# Reading an antibody interface on a TrkA-N domain protein

The target is a TrkA-N domain-containing protein from Lentzea, possibly a single domain of it: MTDHILVIGYGDTGRCAVNAVLAAQPDARLTVLDIDLFAVVEAMANGASAILGDGRDRCALDEAAIDAADRVIVAVPDDLAAFLITRAVRPYNPDAVIVVVIREAENHALFLSSDATSVHIRHPDELT

The starting binder is an antibody Fv: VH: EVTLKESGPALVKPTQTLTLTCTFSGFSLSTPGVVAGWIRQPPGKALEWLANILSNDQKAYNPSLKNRLTISKDTSKNQVVLTMTNMDPVDTATYYCARFESRIRMVWGQGTMVTVSS VL: DIQMTQSPSSLSASVGDRVTITCLASEDIYERLAWYQQKPGKAPKLLIYAYNKLDSGVPSRFSGSGSGTDYTLTISSLQPEDFATYYCQQTLRTPLTFGGGTKVEIK

Predicted complex (target, then binder):
């Protein structure tokens, strides 16, 4: 079975996540969801499936096939947006592995109520 | 060489539906990451974005005109089509088709003037 | 929706003058801004994309600057062929709104 992986946010963190997924699971079905038109254009030009939309929006999540996703990676740069996206995603897919990447360690407590599977802190110095 | 050519009627009566076609040459609308769209400019007035369509068929419309606009593409003819219902004299404008190029640049057609008059 | 406010709406200048045109966005557009030049009867011509990158073949007297919500097009020494209307456009997300335009006229 091919894993369906949804990456929400295709900035520096999202691009790293996409690359890491493809290195570990080259046969995975990968979809990018981003509100930024040119992030979506870049993802498509690099061979990924991509949807233009807001990760908090029901219609955008449906278009990204949220109900079929095995893993959701929330990689947006704003930690409050990441929290709101995580809360929007879980009702549509109770079984998905939801991995959230946050920037500020003090925001980790927000995610205690979010039903994320794991929260990963990415410090600014970790950009490659 | 990539070119964009708008075609459609020069004159439309009020309440009629306008259909404009943009034909691409030297480039395929099937190319991943392509965005095509429409902009208009009433005589002596500012540019107004109308709609665009992405290579994955996602569409976006100017919210003030949303109920009047439909954008579609026909990849076999390499064409993008705009339909605008219930035309009014205030819709008199030059209509341009455009394509986003890599690195977020837009390439424009020469435009087609559409007059809405009795 | 992101509103773009362009100023001035018109200006008069002489050949050789330094001309500055400002574009203000209603929210941060993260440098997703383009500048266009339009002459009467012609389609707009791209000058600058990604706020400060000159398009191929555009003279170096044109430059773009800014950040956040505030962006500027500068023509360092105005030439006769530069008398035109200039537009900014935000390219972050739909609707891809334009500024109201700036007409640069001969003084």
């Amino acid at each position: 079975m091919t894993d369906h992986i949804l990456v929400i946010g295709y900035g520096d963190t999202g691009r790293c996540a996409v690359n890491a997924v493809l290195a570990a699971q080259p046969d995975a079905r990968l979809t990018v969801l981003d509100i930024d038109l040119f992030a979506v254009v870049e993802a498509m030009a690099n061979g990924a499936s991509a949807i233009l939309g807001d990760g908090r929006d029901r219609c955008a999540l449906d278009e990204a096939a949220i109900d079929a996703a095995d893993r959701v990676i929330v990689a947006v740069p704003d930690d409050l947006a990441a929290f709101l996206i995580t809360r929007a995603v879980r009702p549509y897919n109770p079984d998905a592995v939801i991995v959230v990447v946050i920037r500020e360690a003090e925001n980790h407590a927000l995610f205690l109520s979010s039903d994320a599977t794991s929260v990963h802190i990415r410090h600014p110095d970790e950009l490659t | 060489e990539v070119t964009l050519k708008e075609s459609g009627p020069a004159l439309v009566k009020p309440t009629q539906t306008l259909t404009l076609t943009c034909t691409f040459s030297g480039f395929s609308l099937s190319t991943p990451g392509v965005v095509a769209g429409w902009i208009r400019q009433p005589p002596g007035k500012a540019l107004e974005w109308l709609a665009n369509i992405l290579s994955n068929d996602q569409k976006a419309y100017n919210p003030s005109l949303k109920n009047r606009l439909t954008i579609s593409k026909d990849t076999s003819k390499n064409q993008v089509v705009l339909t605008m219902t219930n035309m009014d004299p205030v819709d008199t404008a030059t209509y341009y088709c455009a394509r986003f190029e890599s690195r977020i640049r837009m390439v424009w057609g020469q435009g087609t003037m559409v007059t809405v008059s009795s | 929706d992101i509103q773009m406010t362009q100023s001035p709406s018109s200006l008069s200048a002489s050949v050789g003058d330094r001309v500055t045109i400002t574009c203000l966005a209603s929210e941060d557009i993260y440098e997703r801004l383009a500048w266009y030049q339009q002459k009467p009867g012609k389609a707009p011509k791209l000058l600058i994309y990604a706020y400060n990158k000159l398009d191929s073949g555009v003279p170096s007297r044109f430059s773009g600057s800014g950040s956040g919500t505030d962006y500027t097009l500068t023509i360092s020494s105005l030439q006769p062929e530069d008398f035109a209307t200039y537009y900014c456009q935000q390219t972050l997300r739909t609707p891809l709104t334009f500024g109201g335009g700036t007409k640069v006229e001969i003084k």

Binder residues carry H: for the heavy chain or L: for the light chain, and target residues have no prefix. Numbering is sequential along each chain and follows no antibody scheme. All structures and effects on binding here come from computation, and none is measured.

## The site

The site centers on a helix that presents the hydrophobic side chains L37, F38, V40, V41 and M44, along with the acidic E42. A loop carrying I35 and D36 leads into it. Nearby lie the strand residues A50, I51 and L52, and E63 from another helix.

In the starting model, CDR-H2 meets the strand, CDR-H1 rests on M44, and CDR-H3 covers L37 and F38. The light chain meets I35 through L37, with a salt bridge from L:R32 to D36. Each design is made from the best one so far, called the template, and compared with it.

## The strand edge and the neighboring helix

The first design, H:N56F in CDR-H2, comes out far behind in the prediction. The template's asparagine lies against M44 and hydrogen-bonds to the backbone of A50. Phenylalanine cannot make that bond and needs much more room. Either could explain the loss, but the variant has no reliable pose in which to check.

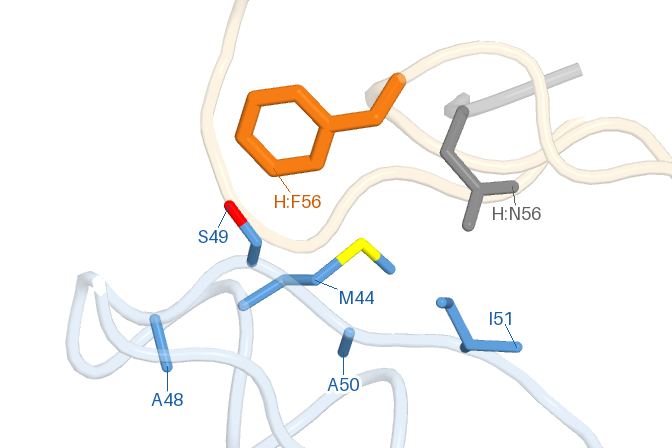
H:N56F near M44, A48, S49, A50 and I51, with the old side chain in gray, the new one in orange and target residues in blue. In every panel, a dashed line is a polar contact in that particular model; only those that persist from model to model count as bonds in the text.

Combining H:Q58E in CDR-H2 with H:F100L and H:I104G in CDR-H3 puts the design behind in the prediction. In the template, H:Q58 lies against I51, L52 and E63, and hydrogen-bonds to both E63 and the L52 backbone. H:F100 covers L37, and H:I104 covers F38. Glutamate would bring a negative charge next to E63, while the other edits remove hydrophobic surface. The new contacts are uncertain, and no single edit can take the blame.

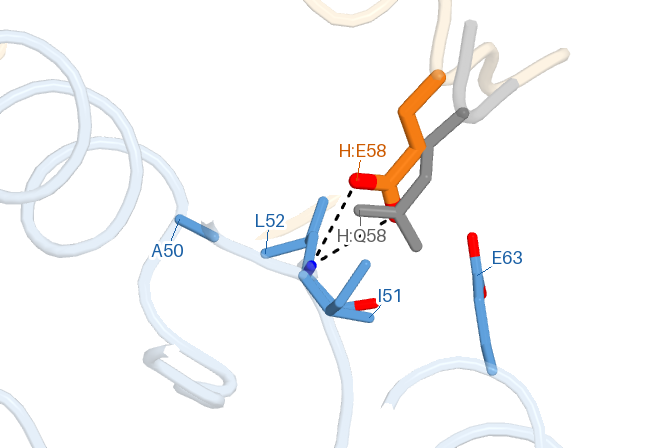
H:Q58E with target residues A50, I51, L52 and E63.

H:L54V, also in CDR-H2, comes out behind the template. Leucine reaches the target's L52, whereas valine is shorter and branches closer to the backbone. The model cannot place this variant with confidence, but the result suggests that reach matters here as well as hydrophobicity.

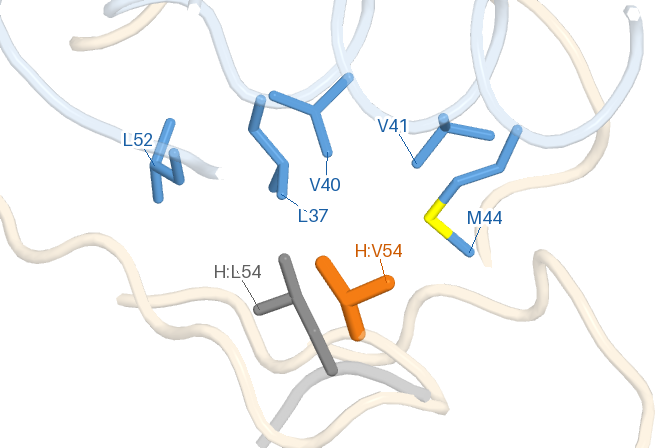
H:L54V among L37, V40, V41, M44 and L52.

With H:F100Y, the prediction is about level, and the template stays. Phenylalanine rests on L37, while tyrosine keeps no consistent contact with the target. Its hydroxyl may be awkward on a nonpolar patch, though the contacts do not explain why the change costs so little.

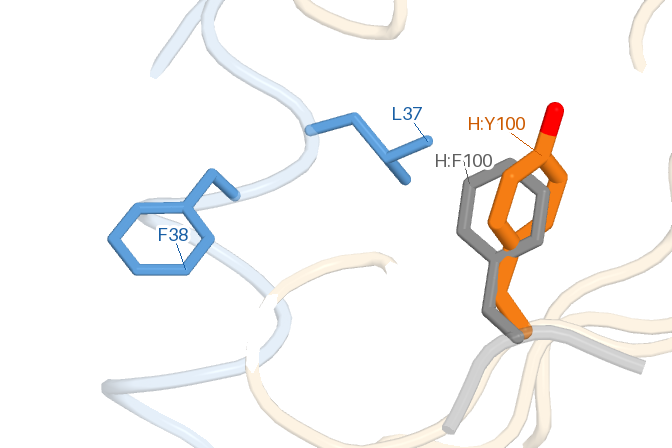
H:F100Y beside L37 and F38.

A design carrying H:L54F, H:Q58L and the CDR-L3 edit L:L92F falls far behind in the prediction. It enlarges the side chain facing L52 and removes the amide that bonds to the strand. It also alters L:L92, which lies against D36 and shares a backbone-to-backbone hydrogen bond with L37. Crowding and lost polar contacts are both plausible, and no dependable pose emerges to distinguish them.

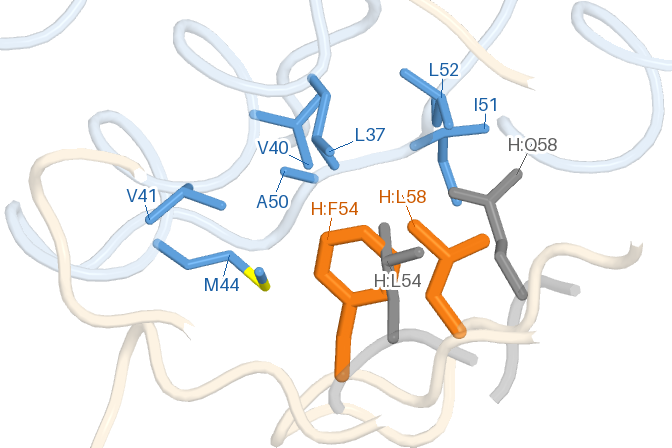
H:Q58L and H:L54F with L37, V40, V41, M44 and A50 through L52.

H:Q58M, H:F100T and L:R93S together also come out far behind. Methionine has roughly glutamine's length but lacks its amide, threonine offers L37 less surface than a ring does, and serine shortens the CDR-L3 side chain that rests on I35. The binder's placement is again unresolved, so these remain candidate causes.

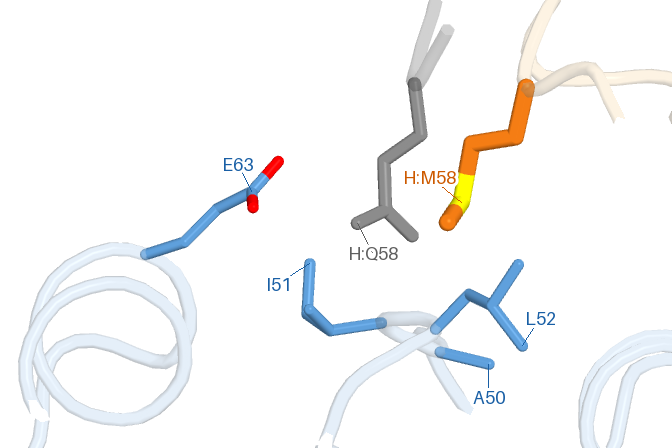
H:Q58M beside A50, I51, L52 and E63.

## Around I35, D36 and F38

The single edit L:R93L lands far behind in the prediction. Arginine lies against I35, a seemingly natural partner for leucine, yet the variant has no trustworthy pose. Leucine's branched shape may fit poorly, or the position may prefer a polar group. The contacts do not settle this.

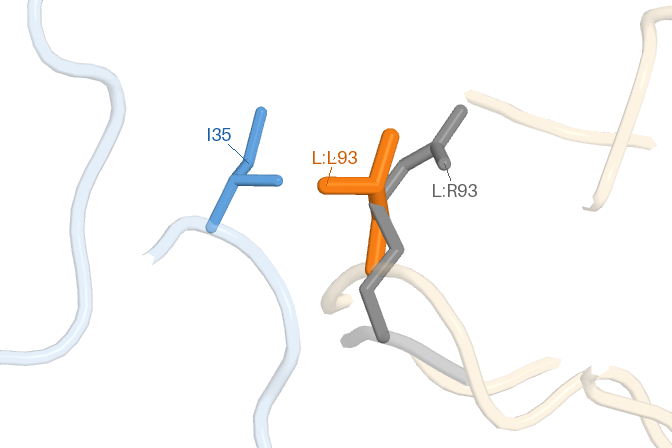
L:R93L next to I35.

H:I104R comes out ahead in the prediction and becomes the template. Like isoleucine, arginine lies against F38, and it also forms a salt bridge with D36. Its long aliphatic stem and charged tip plausibly suit an aromatic ring with an acid nearby.

The surrounding interface shifts too. H:V35 now meets L37 and V41, and H:N52 meets L37. Meanwhile H:N56 loses its contact with M44, and L:L92 gives up both its packing against D36 and its backbone bond to L37. The gain belongs to this edit, but it may come from the rearrangement as much as from the salt bridge.

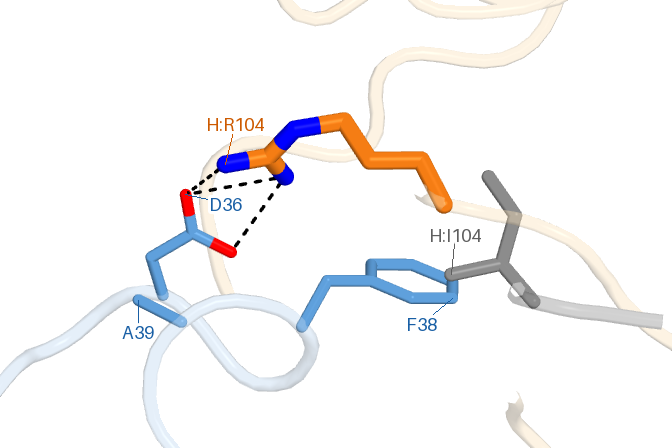
H:I104R with D36, F38 and A39.

On this new template, H:N56G, H:R103E and L:R93D come out behind. Glycine loses the hydrogen bond to A50. In CDR-H3, H:R103 only grazes E42, while its replacement makes a backbone hydrogen bond to it. L:D93 keeps the contact with I35, and H:Q58 gains packing against E63. The lost strand bond may be responsible, as may swapping two positive charges for negative ones near an acidic surface.

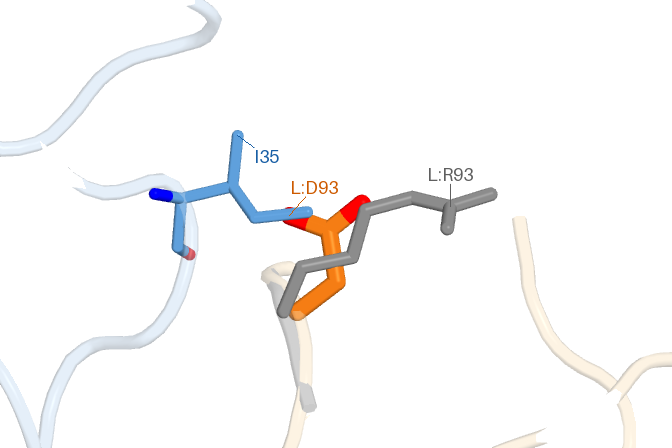
L:R93D beside I35.

L:L92N leaves the prediction about even and is not kept. In this template the leucine only brushes I35, D36 and L37, and asparagine similarly brushes I35 and D36. So lightly engaged a side chain probably has little to lose.

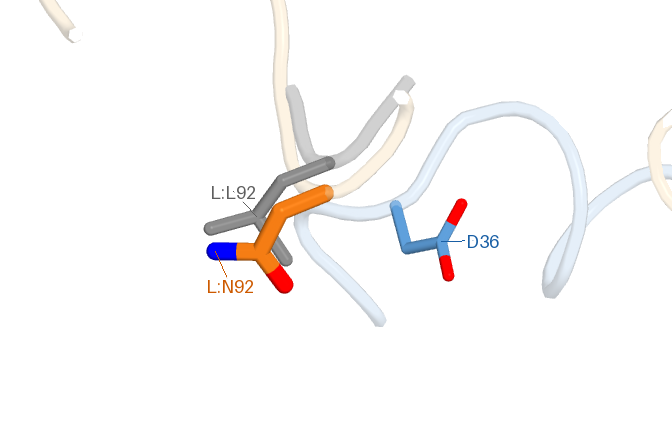
L:L92N near D36.

## The heavy-chain loops across strand and helix

Made alone, H:Q58L comes out far behind in the prediction. Glutamine lies against I51 and L52 while hydrogen-bonding to the L52 backbone and to E63. Leucine could supply nonpolar surface but no side-chain hydrogen bonds, and it yields no reliable pose. A need for the amide would also fit the earlier combinations containing glutamate, leucine or methionine here. Even a strand with hydrophobic side chains has polar backbone groups that need partners.

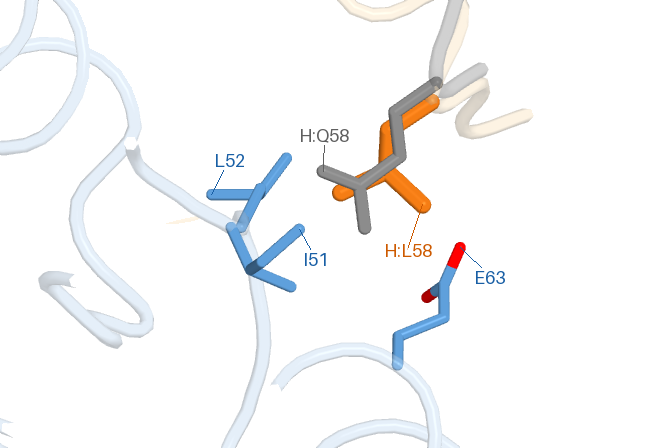
H:Q58L laid onto the template's pose, with I51, L52 and E63.

The prediction places the combination of H:S55G, H:S102D and H:R103Y behind the template. Glycine loses a faint CDR-H2 contact with M44, and tyrosine loses one with E42. H:D102 skims V41 and E42, as serine does, and also A45. Adding an acid and removing a base near E42 may be unfavorable, though these small contact changes explain little.

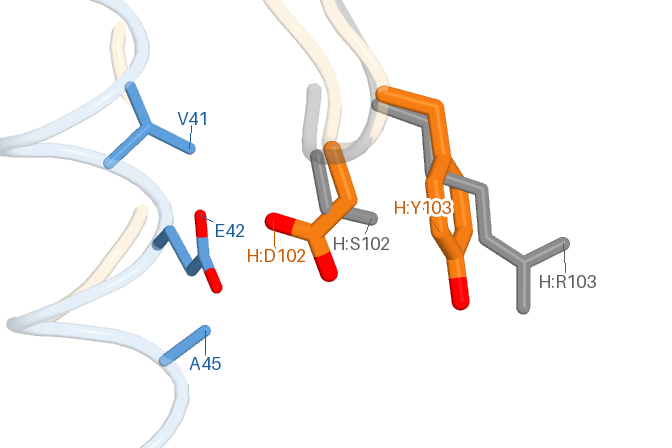
H:S102D and H:R103Y with V41, E42 and A45.

H:M106E, in CDR-H3, moves ahead in the prediction and is carried forward. Methionine rests on F38, whereas glutamate has no persistent target contact. Elsewhere, L:L96 gains contact with F38, H:N56 returns to M44, and H:R104 loses its salt bridge with D36. Removing methionine may let the binder settle differently around F38. The design improves without the salt bridge, so that bridge appears dispensable here.

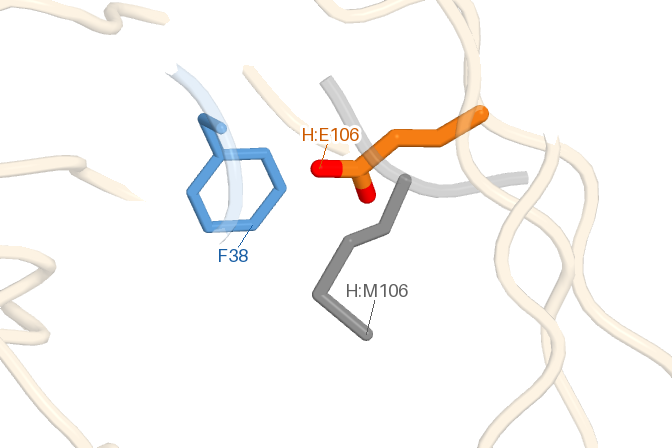
H:M106E near F38.

With H:V35A in CDR-H1 and H:E101G and H:S102A in CDR-H3, the design comes out ahead, and all three edits enter the template. H:A35 only grazes L37 and V41, where valine packs against them. H:G101 and H:A102, like their predecessors, touch the helix lightly.

The new packing appears at unedited positions: H:L54 reaches V40 and M44, and H:F100 reaches V41. Smaller side chains may let these larger neighbors approach the helix, and removing glutamate may ease repulsion from E42. The separate contributions are unknown.

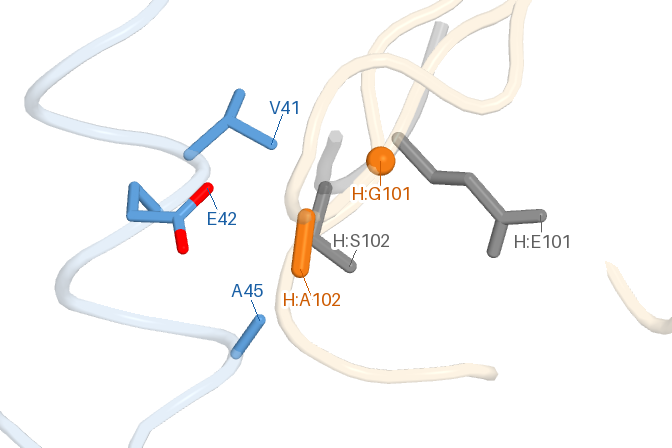
H:S102A and H:E101G beside V41, E42 and A45.

## The light chain at I35

On its own, L:R93S finishes about level in the prediction, so the template keeps arginine. Serine makes only a glancing contact with I35, but L:L92 now packs there, perhaps compensating, while H:L54 loses its contact with L52. A positive charge at this position therefore seems unnecessary in this template.

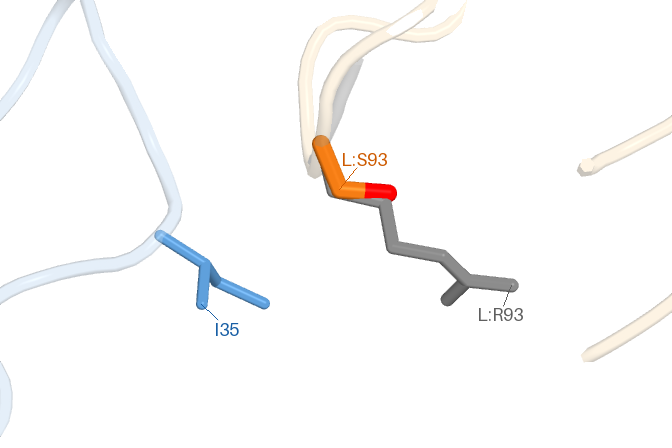
L:R93S next to I35.

## The whole interface

The best design carries H:V35A, H:E101G, H:S102A, H:I104R and H:M106E. It comes out far ahead of the starting Fv in the prediction, and its interface is modelled with confidence.

Its sequence is: VH: EVTLKESGPALVKPTQTLTLTCTFSGFSLSTPGVAAGWIRQPPGKALEWLANILSNDQKAYNPSLKNRLTISKDTSKNQVVLTMTNMDPVDTATYYCARFGARRREVWGQGTMVTVSS VL: DIQMTQSPSSLSASVGDRVTITCLASEDIYERLAWYQQKPGKAPKLLIYAYNKLDSGVPSRFSGSGSGTDYTLTISSLQPEDFATYYCQQTLRTPLTFGGGTKVEIK

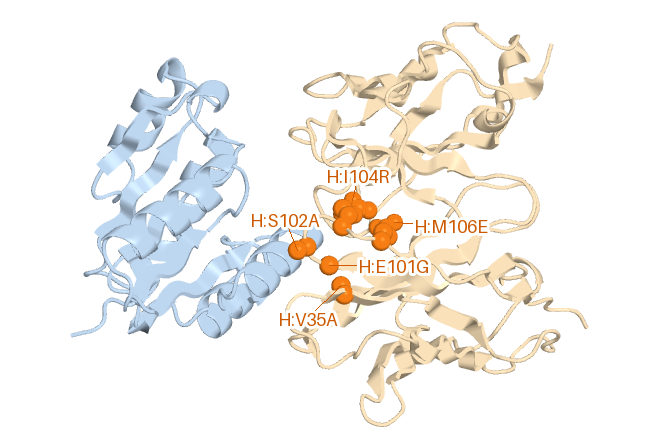
The final complex, with the target in pale blue, the binder in pale orange and side chains that differ from the start as orange spheres.

Along the strand, the predictions favor amides: H:N56 bonds to the backbone of A50, and H:Q58 to that of L52. Over the helix they favor hydrophobic cover, with H:L54 spanning L37, V40 and M44 as well as the strand's L52, and the ring of H:F100 on L37, F38 and V41. H:N52, L:T91 and L:L96 complete the packing around L37 and F38.

Against F38, H:R104 is preferred to isoleucine, and nearby H:E106 is preferred to methionine despite making no steady contact. The small residues H:A35, H:G101 and H:A102 are favored as a group. At the rim, L:R32 pairs with D36, L:Y30 rests on P77 and D78, and H:R103 makes a backbone hydrogen bond to E42, although no design tests these contacts in isolation. L:R93 covers I35 and can give way to serine.

The predictions argue against hydrophobic replacements for the two strand-binding amides, against shortening H:L54 to valine, and against leucine in place of L:R93. More tentatively, since the evidence comes from combined edits, they disfavor acids in place of H:S102 or H:R103, close to the target's E42.